The surface that this nanobody covers on its target, a phage head-tail connector protein from an uncultured Bifidobacterium, is made of helices and adjoining loops, with hydrophobic side chains lying among charged ones. All structures and binding outcomes here are computational predictions, untested by experiment.

Target sequence: MASDSILLSIKSMLGIDADMNAFDFEIIQHVNAAFTTIHQLGVGPIEGFSITNENDDWSDFSSDPRLVNLARSYIYKKVRLAFDPPTNSFLNTSIENQIKEDEFRLNMYGEGAFDG

Starting binder: EVKLVESGGGLVQPGGSLRLSCAASGSISSLNYVGWYRQTPGKQRDLVADISLGGTTLYGDSVKGRFTISRDNTKNTVYLQMNSLKPEDTAVYYCYGYKIRGPEYWGQGTQVTVSS

Predicted starting complex, target first:
């Protein structure tokens, strides 16, 4: 459960203990916003994807480990910036640039570039 | 309150290696992220690398594959191993850390110069 859980894996990447659930609702909202962008880029389930709790797994999103790895990295960065509001640090600029690159890669995946 | 002190900077030839250390005066395990930024004159600080409490790393594009960040919570220290150094890596390197929804901490910086 924990290793394939979308919510728990994002919490782990943020450095938040699995049983520390005070931020769960806010994190879920940001995760789902990121999945909406993934869907707009043409990636993932046709009807879109979202999570509600810790039981929603990466395998429910995709069976392709290349896509799961890309999406997990992208969602982590999106959630990190959204959940930990900017304090005028250089962190925002650096991570925003990497997010843009991830979105290009997601778009390329959705257009079938990785298949060819 | 955490104070961060960098060490290990210096002059090195292109292709060489350096290891930077960042010692913390408080518990580093209280920081969700620790990392390294660098600044060249006339430019803003750029992300070099950071690592979350959960072990997730981010690297700047120009250093991927050459630099490795690690943290040792028992020694209260963050390390940056820099290999295959280039003149473009010449900069002041700052140790950086922060707690989610909390304060940021910066070190004083250490000069790294890559020159023949």
């Amino acid at each position: 459960m924990a290793s394939d859980s979308i919510l728990l894996s994002i919490k782990s990447m943020l450095g938040i203990d699995a049983d520390m659930n005070a931020f769960d609702f806010e994190i879920i909202q940001h995760v789902n916003a990121a999945f909406t962008t993934i869907h707009q880029l043409g990636v993932g389930p046709i009807e879109g994807f979202s999570i509600t709790n810790e039981n929603d797994d990466w395998s429910d999103f995709s069976s392709d480990p290349r896509l799961v790895n890309l999406a997990r990295s992208y969602i982590y960065k999106k959630v990190r910036l959204a959940f930990d509001p900017p304090t005028n640090s250089f962190l925002n600029t650096s991570i925003e640039n990497q997010i843009k690159e991830d979105e290009f890669r997601l778009n390329m995946y959705g257009e079938g570039a990785f298949d060819g | 309150e955490v104070k961060l002190v960098e060490s290990g900077g210096g002059l090195v030839q292109p292709g060489g290696s350096l290891r930077l250390s960042c010692a913390a005066s408080g518990s580093i395990s209280s920081l969700n992220y620790v990392g390294w930024y660098r600044q060249t004159p006339g430019k803003q600080r750029d992300l070099v690398a950071d690592i979350s409490l959960g072990g997730t790393t981010l690297y700047g594009d120009s250093v991927k594959g050459r630099f490795t960040i690690s943290r040792d919570n028992t020694k209260n220290t963050v390390y940056l191993q820099m290999n295959s150094l280039k003149p473009e890596d010449t900069a002041v390197y700052y140790c950086y850390g922060y707690k989610i929804r909390g304060p940021e901490y910066w070190g004083q910086g250490t000069q790294v110069t890559v020159s023949s």

Residues are numbered sequentially along each chain, not by an antibody scheme. Each design is made from, and compared with, the best so far, called the incumbent.

## Design 1

As for p.Tyr33His/p.Asp50Tyr, the binder is predicted to bind far more loosely. In the starting design, Tyr33 of CDR1 rests against target Leu14 and Arg80, while Asp50 of CDR2 forms a salt bridge with that arginine. The variant has no reliable pose, and either substitution could be responsible.

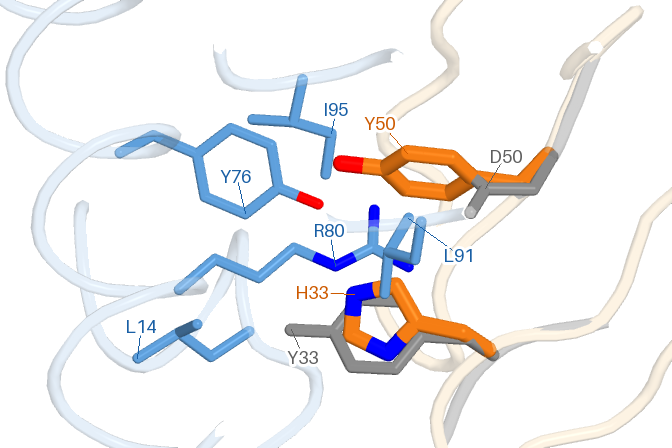
p.Tyr33His/p.Asp50Tyr overlaid on the earlier pose near Leu14 and Arg80, with old side chains gray, new ones orange and target residues blue. In every panel, a dashed line is a polar contact in that particular model; only those that persist from model to model count as bonds in the text.

## Design 2

Through p.Tyr33Gly/p.Leu58Trp, predicted affinity falls steeply. Glycine removes the ring beside target Leu14, and tryptophan adds bulk where CDR2's Leu58 meets target Tyr76 and Ile95. No binding position emerges clearly.

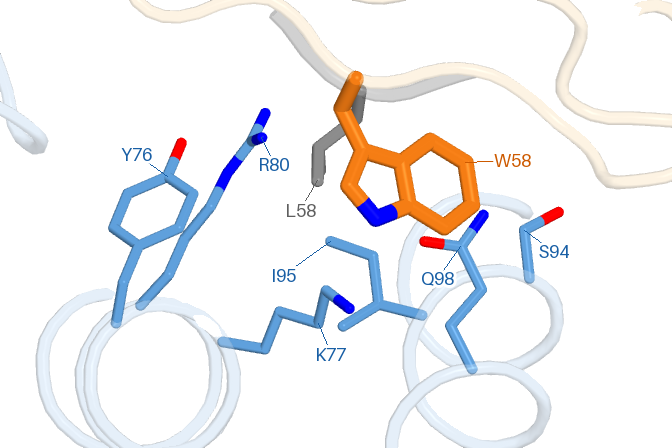
p.Leu58Trp overlaid on the earlier pose, with target Tyr76 and Ile95.

## Design 3

With p.Tyr33Asn, the binder appears in the model to bind less tightly, and its placement is uncertain. A small polar amide probably cannot replace the ring's broad contact with target Leu14 and Arg80.

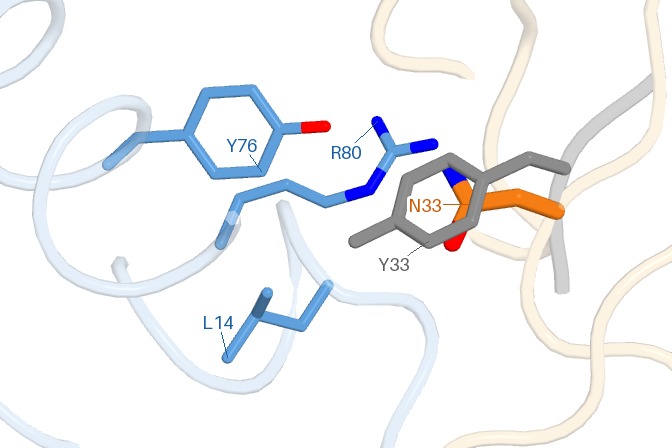
p.Tyr33Asn with target Leu14, Tyr76 and Arg80.

## Design 4

On testing p.Tyr33Phe, modelled binding rises, giving a new incumbent. The ring still meets target Leu14 and Arg80, suggesting that the hydroxyl is dispensable and perhaps costly to bury. Elsewhere, binder Leu47 gains contact with target Leu91, and binder Ile100 with target Phe23 and Asp84.

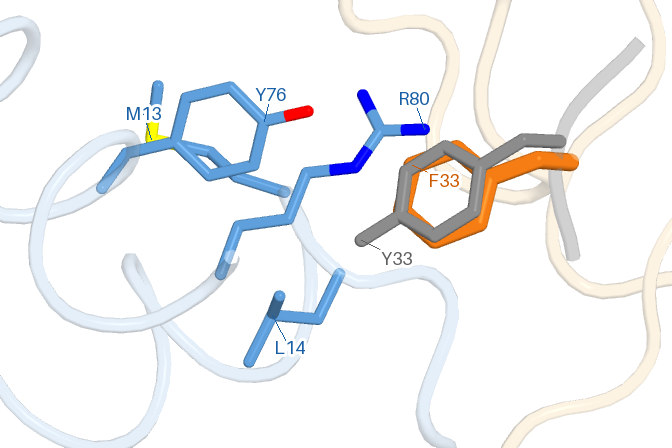
p.Tyr33Phe with target Met13, Leu14, Tyr76 and Arg80.

## Design 5

The p.Thr56Val/p.Arg101Lys variant is predicted to be an improved binder, and both substitutions carry forward. In CDR2, valine keeps threonine's contacts with target Met13 and Tyr76, offering these largely nonpolar partners a methyl instead of a hydroxyl. In CDR3, lysine loses arginine's salt bridge to target Asp84 but retains the one to Glu26, along with packing against Phe23 and Phe83. Binder Tyr98 also gains a hydrogen bond to target Arg80. Neither substitution can be credited alone.

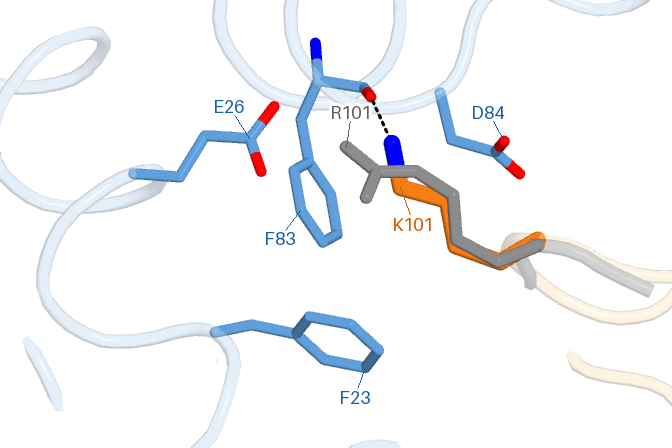
p.Arg101Lys with target Phe23, Glu26, Phe83 and Asp84.

## Design 6

When introduced, p.Asp50Tyr/p.Leu58Arg greatly impairs predicted binding. The salt bridge to target Arg80 and the contact with Ile95 disappear. The binder adopts another pose, with Tyr50 against target Phe23 and Glu26 and Arg58 paired with Glu26, which apparently does not compensate.

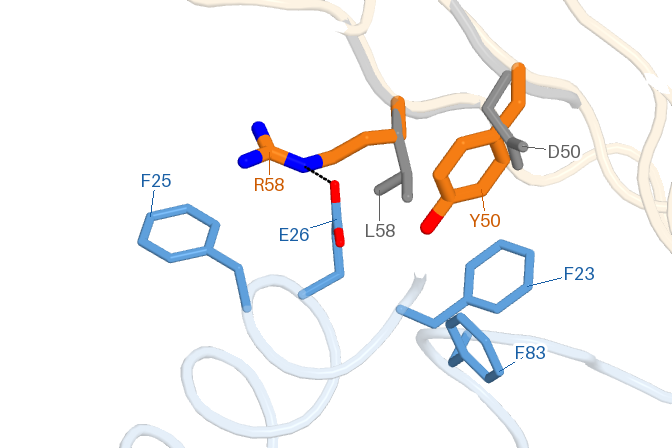
p.Asp50Tyr/p.Leu58Arg near target Phe23 and Glu26, with the old binder overlaid on the new pose.

## Design 7

In the case of p.Lys99Tyr/p.Ile100Lys, the computed grip is much looser. CDR3 position 99 only grazes target Asp84 with either residue. Lys100 keeps Asp84 and reaches Phe23, but gives up isoleucine's contacts with target Ile16 and Phe83. A charge plausibly suits this hydrophobic patch poorly, though the substitutions are not separated.

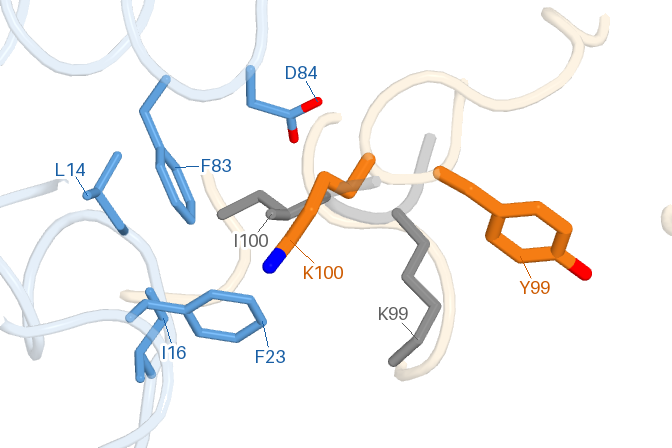
p.Lys99Tyr/p.Ile100Lys with target Ile16, Phe23, Phe83 and Asp84.

## Design 8

Modified by p.Asn32Trp/p.Leu58Trp, the binder loses much of its predicted affinity. In the incumbent, CDR1's Asn32 hydrogen-bonds to the backbone of target Leu14 and Gly15, and Leu58 touches target Ile95. Two large rings may not fit, and no dependable pose is found.

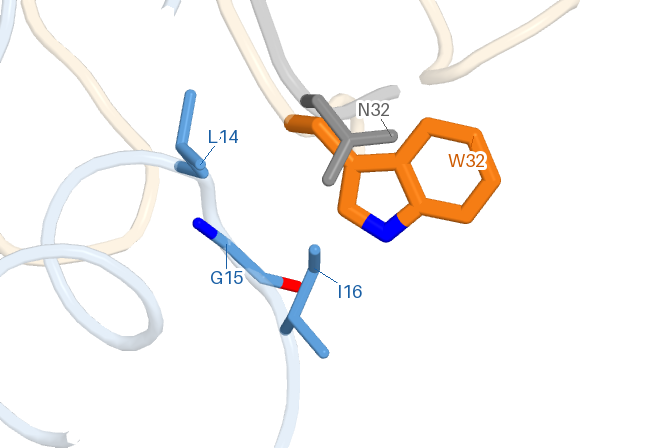
p.Asn32Trp with target Leu14, Gly15 and Ile16.

## Design 9

With p.Leu58Tyr/p.Tyr98Lys, modelled binding appears far less tight. Position 58 moves from target Ile95 to Tyr76 and Lys77. In CDR3, Lys98 forms a salt bridge with target Asp84, replacing tyrosine's contacts with Arg80, Pro86 and Leu91. Framework Tyr37 and Leu47 also lose hold of target Phe90 and Ser94, so the new ion pair may cost too much packing.

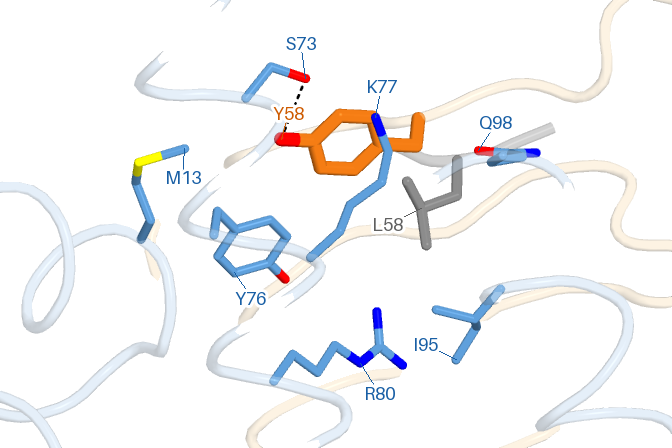
p.Leu58Tyr with target Tyr76, Lys77 and Ile95.

## Design 10

After p.Phe33Trp/p.Glu104His, binding drops sharply, according to the model. The incumbent's Phe33 lies against target Leu14, Tyr76 and Arg80, and its CDR3 Glu104 hydrogen-bonds to target Thr87. The pose shifts and neither replacement keeps a stable contact, perhaps because tryptophan is too large or histidine cannot reproduce the carboxylate's bonds.

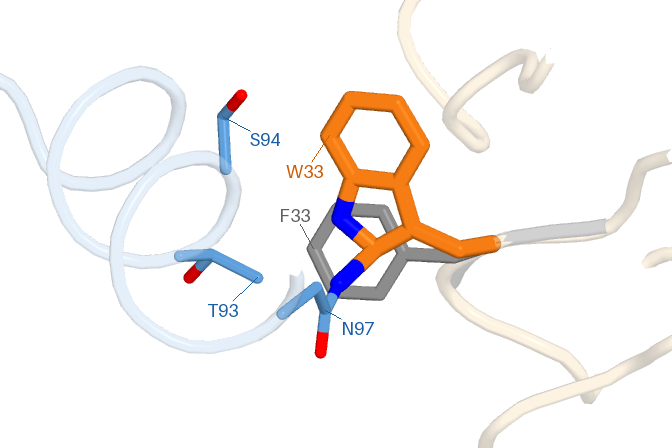
p.Phe33Trp near target Thr93, Ser94 and Asn97, with the old binder overlaid on the new pose.

## Design 11

For p.Phe33Glu, the computed verdict is a severely impaired binder with no trustworthy pose. Although target Arg80 offers a possible charge partner, a carboxylate is probably a poor replacement for the ring against Leu14 and Tyr76.

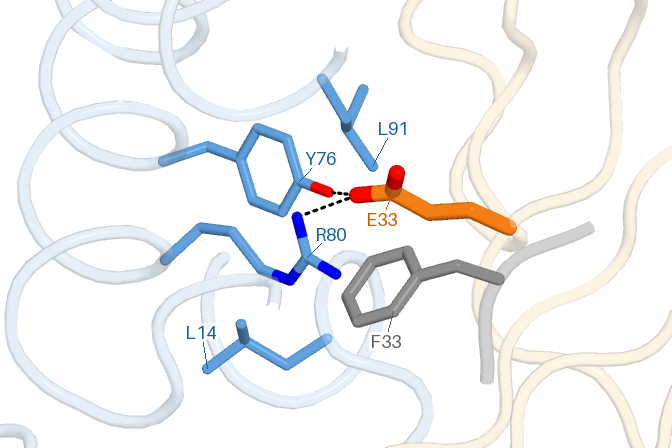
p.Phe33Glu with target Leu14, Tyr76 and Arg80.

## Design 12

Introducing p.Tyr98Pro strongly weakens predicted binding. Tyrosine's hydrogen bond to target Arg80 and its packing against Pro86 and Leu91 give way to no lasting contact. Proline also restricts the backbone and lacks an amide hydrogen, so it may distort CDR3.

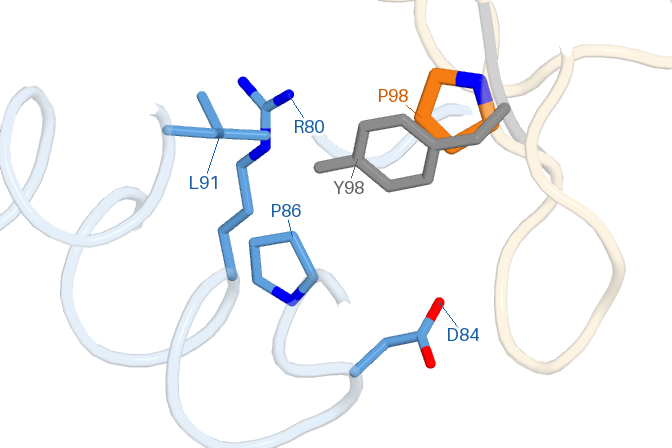
p.Tyr98Pro with target Arg80, Asp84, Pro86 and Leu91.

## Design 13

Regarding p.Ser52His/p.Leu58Pro, the binder is expected to bind much more loosely and cannot be placed with confidence. Histidine may crowd the spot where Ser52 hydrogen-bonds to the backbone of target Met13, while proline removes the leucine beside target Ile95 and could disturb CDR2.

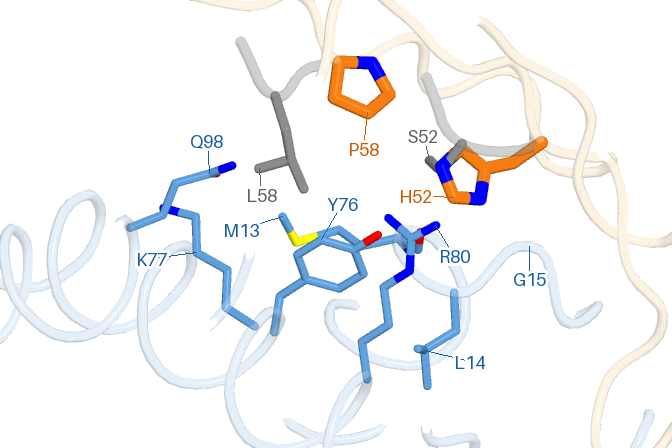
p.Ser52His/p.Leu58Pro with target Met13, Tyr76 and Lys77.

## Design 14

Through p.Phe33Ile, predicted affinity falls. Isoleucine keeps target Arg80 but loses Leu14 and Tyr76, and binder Asn32 loses its bond to the Leu14 backbone. Despite new contacts elsewhere, hydrophobicity alone seems insufficient without the ring's shape and reach.

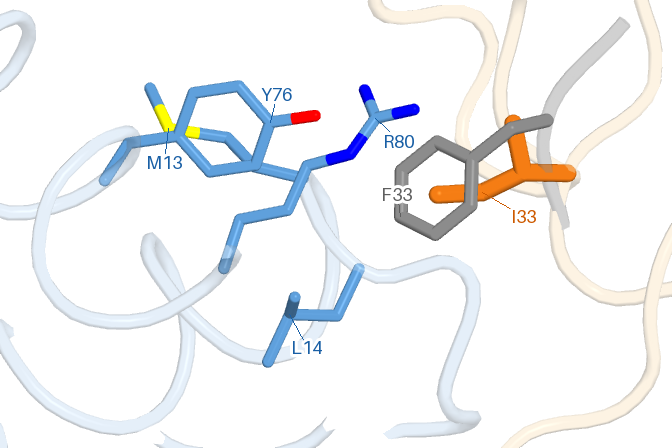
p.Phe33Ile with target Leu14, Tyr76 and Arg80.

## Design 15

With p.Gly55Asp/p.Tyr98Leu, the modelled binder appears to bind more tightly and becomes the incumbent. CDR2 position 55 makes no consistent target contact before or after. Leu98 only brushes target Arg80, Pro86 and Leu91, without tyrosine's hydrogen bond. The contacts do not explain the gain, but they suggest that the problem with Pro98 goes beyond losing tyrosine's interactions.

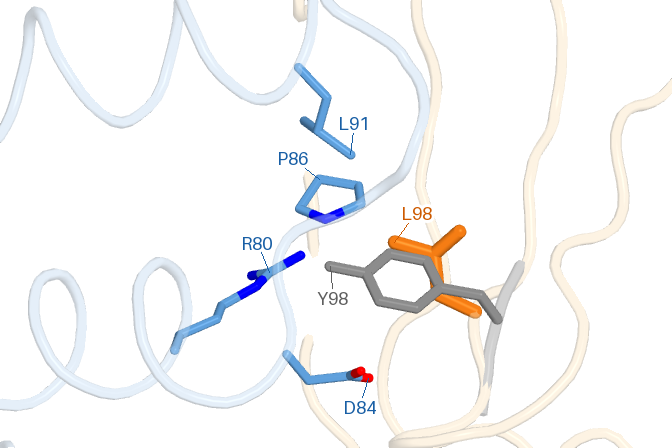
p.Tyr98Leu with target Arg80, Pro86 and Leu91.

## Design 16

On trying p.Phe33Met/p.Glu104Gln, predicted binding drops steeply, with no convincing pose. A flexible chain replaces the ring against target Leu14, Tyr76 and Arg80, and a neutral amide replaces the carboxylate bonded to target Thr87. Either could account for the loss.

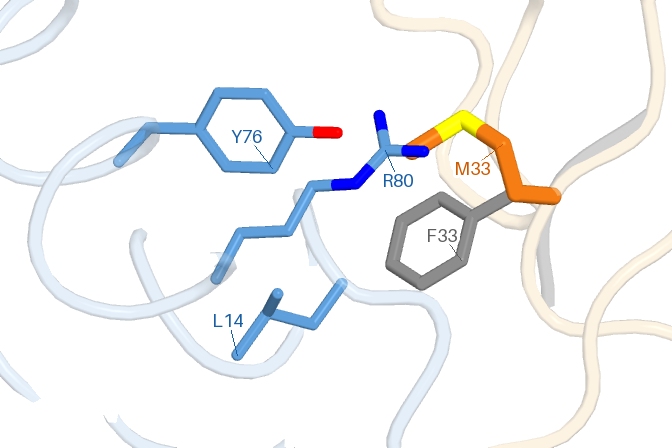
p.Phe33Met overlaid on the earlier pose, with target Leu14, Tyr76 and Arg80.

## Design 17

The p.Ser52Thr/p.Leu53Lys variant is computed to be a much poorer binder. Thr52 keeps the bond to the target's Met13 backbone and adds packing against Met13 and Tyr76, while neighbouring Lys53 touches target Gly15 as leucine does. These contacts leave the decline unexplained.

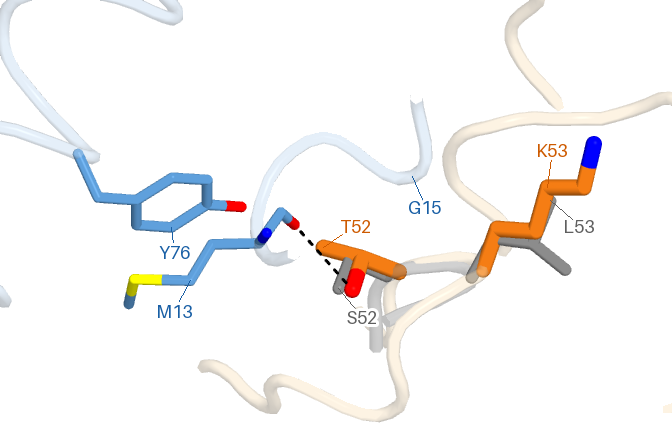
p.Ser52Thr/p.Leu53Lys with target Met13, Gly15 and Tyr76.

## Design 18

When introduced, p.Asp50Thr greatly impairs modelled binding and leaves the pose unresolved. Neutral threonine cannot form aspartate's salt bridge with target Arg80. This single substitution, consistent with both Tyr50 designs, suggests that the charge pair anchors the interface.

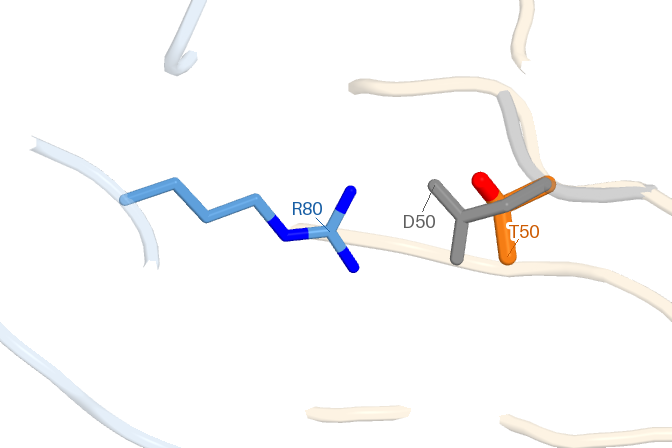
p.Asp50Thr overlaid on the earlier pose, with target Arg80.

## What the target asks of a binder

The best design overall is design 15, carrying p.Tyr33Phe/p.Gly55Asp/p.Thr56Val/p.Tyr98Leu/p.Arg101Lys. It is predicted to bind far better than the starting design, with a confidently modelled interface.

Final binder: EVKLVESGGGLVQPGGSLRLSCAASGSISSLNFVGWYRQTPGKQRDLVADISLGDVTLYGDSVKGRFTISRDNTKNTVYLQMNSLKPEDTAVYYCYGLKIKGPEYWGQGTQVTVSS

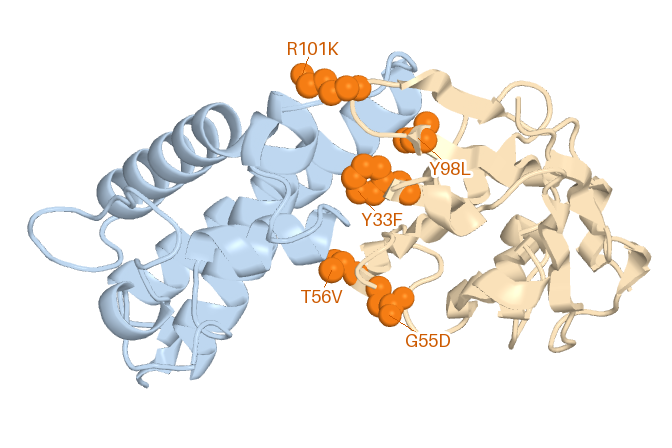
The final complex, target pale blue and binder pale orange, with side chains that differ from the start as orange spheres.

The predictions most clearly favor two binder residues around target Arg80: an acidic Asp50 to pair with it, and Phe33 to cover it together with Leu14 and Tyr76. Tyrosine, isoleucine, asparagine and glutamate all fare worse at position 33.

Evidence from paired substitutions is less direct. It favors small polar residues at binder positions 32 and 52 for the backbone of target Met13 to Gly15, and aliphatic ones at 53, 56, 58 and 100, the last against target Ile16 and Phe83. Binder Lys101 supplies a positive charge for target Glu26, and Glu104 supplies hydrogen bonds to target Thr87. Framework Tyr37, Arg45 and Trp106 cover target Phe90, but are never varied.

The predictions argue against neutralizing position 50, removing the ring at 33 or placing proline at 98, and more tentatively against added bulk at 32 or 58 and lysine at 53 or 100. They also caution against prizing a new salt bridge when it comes at the expense of existing packing.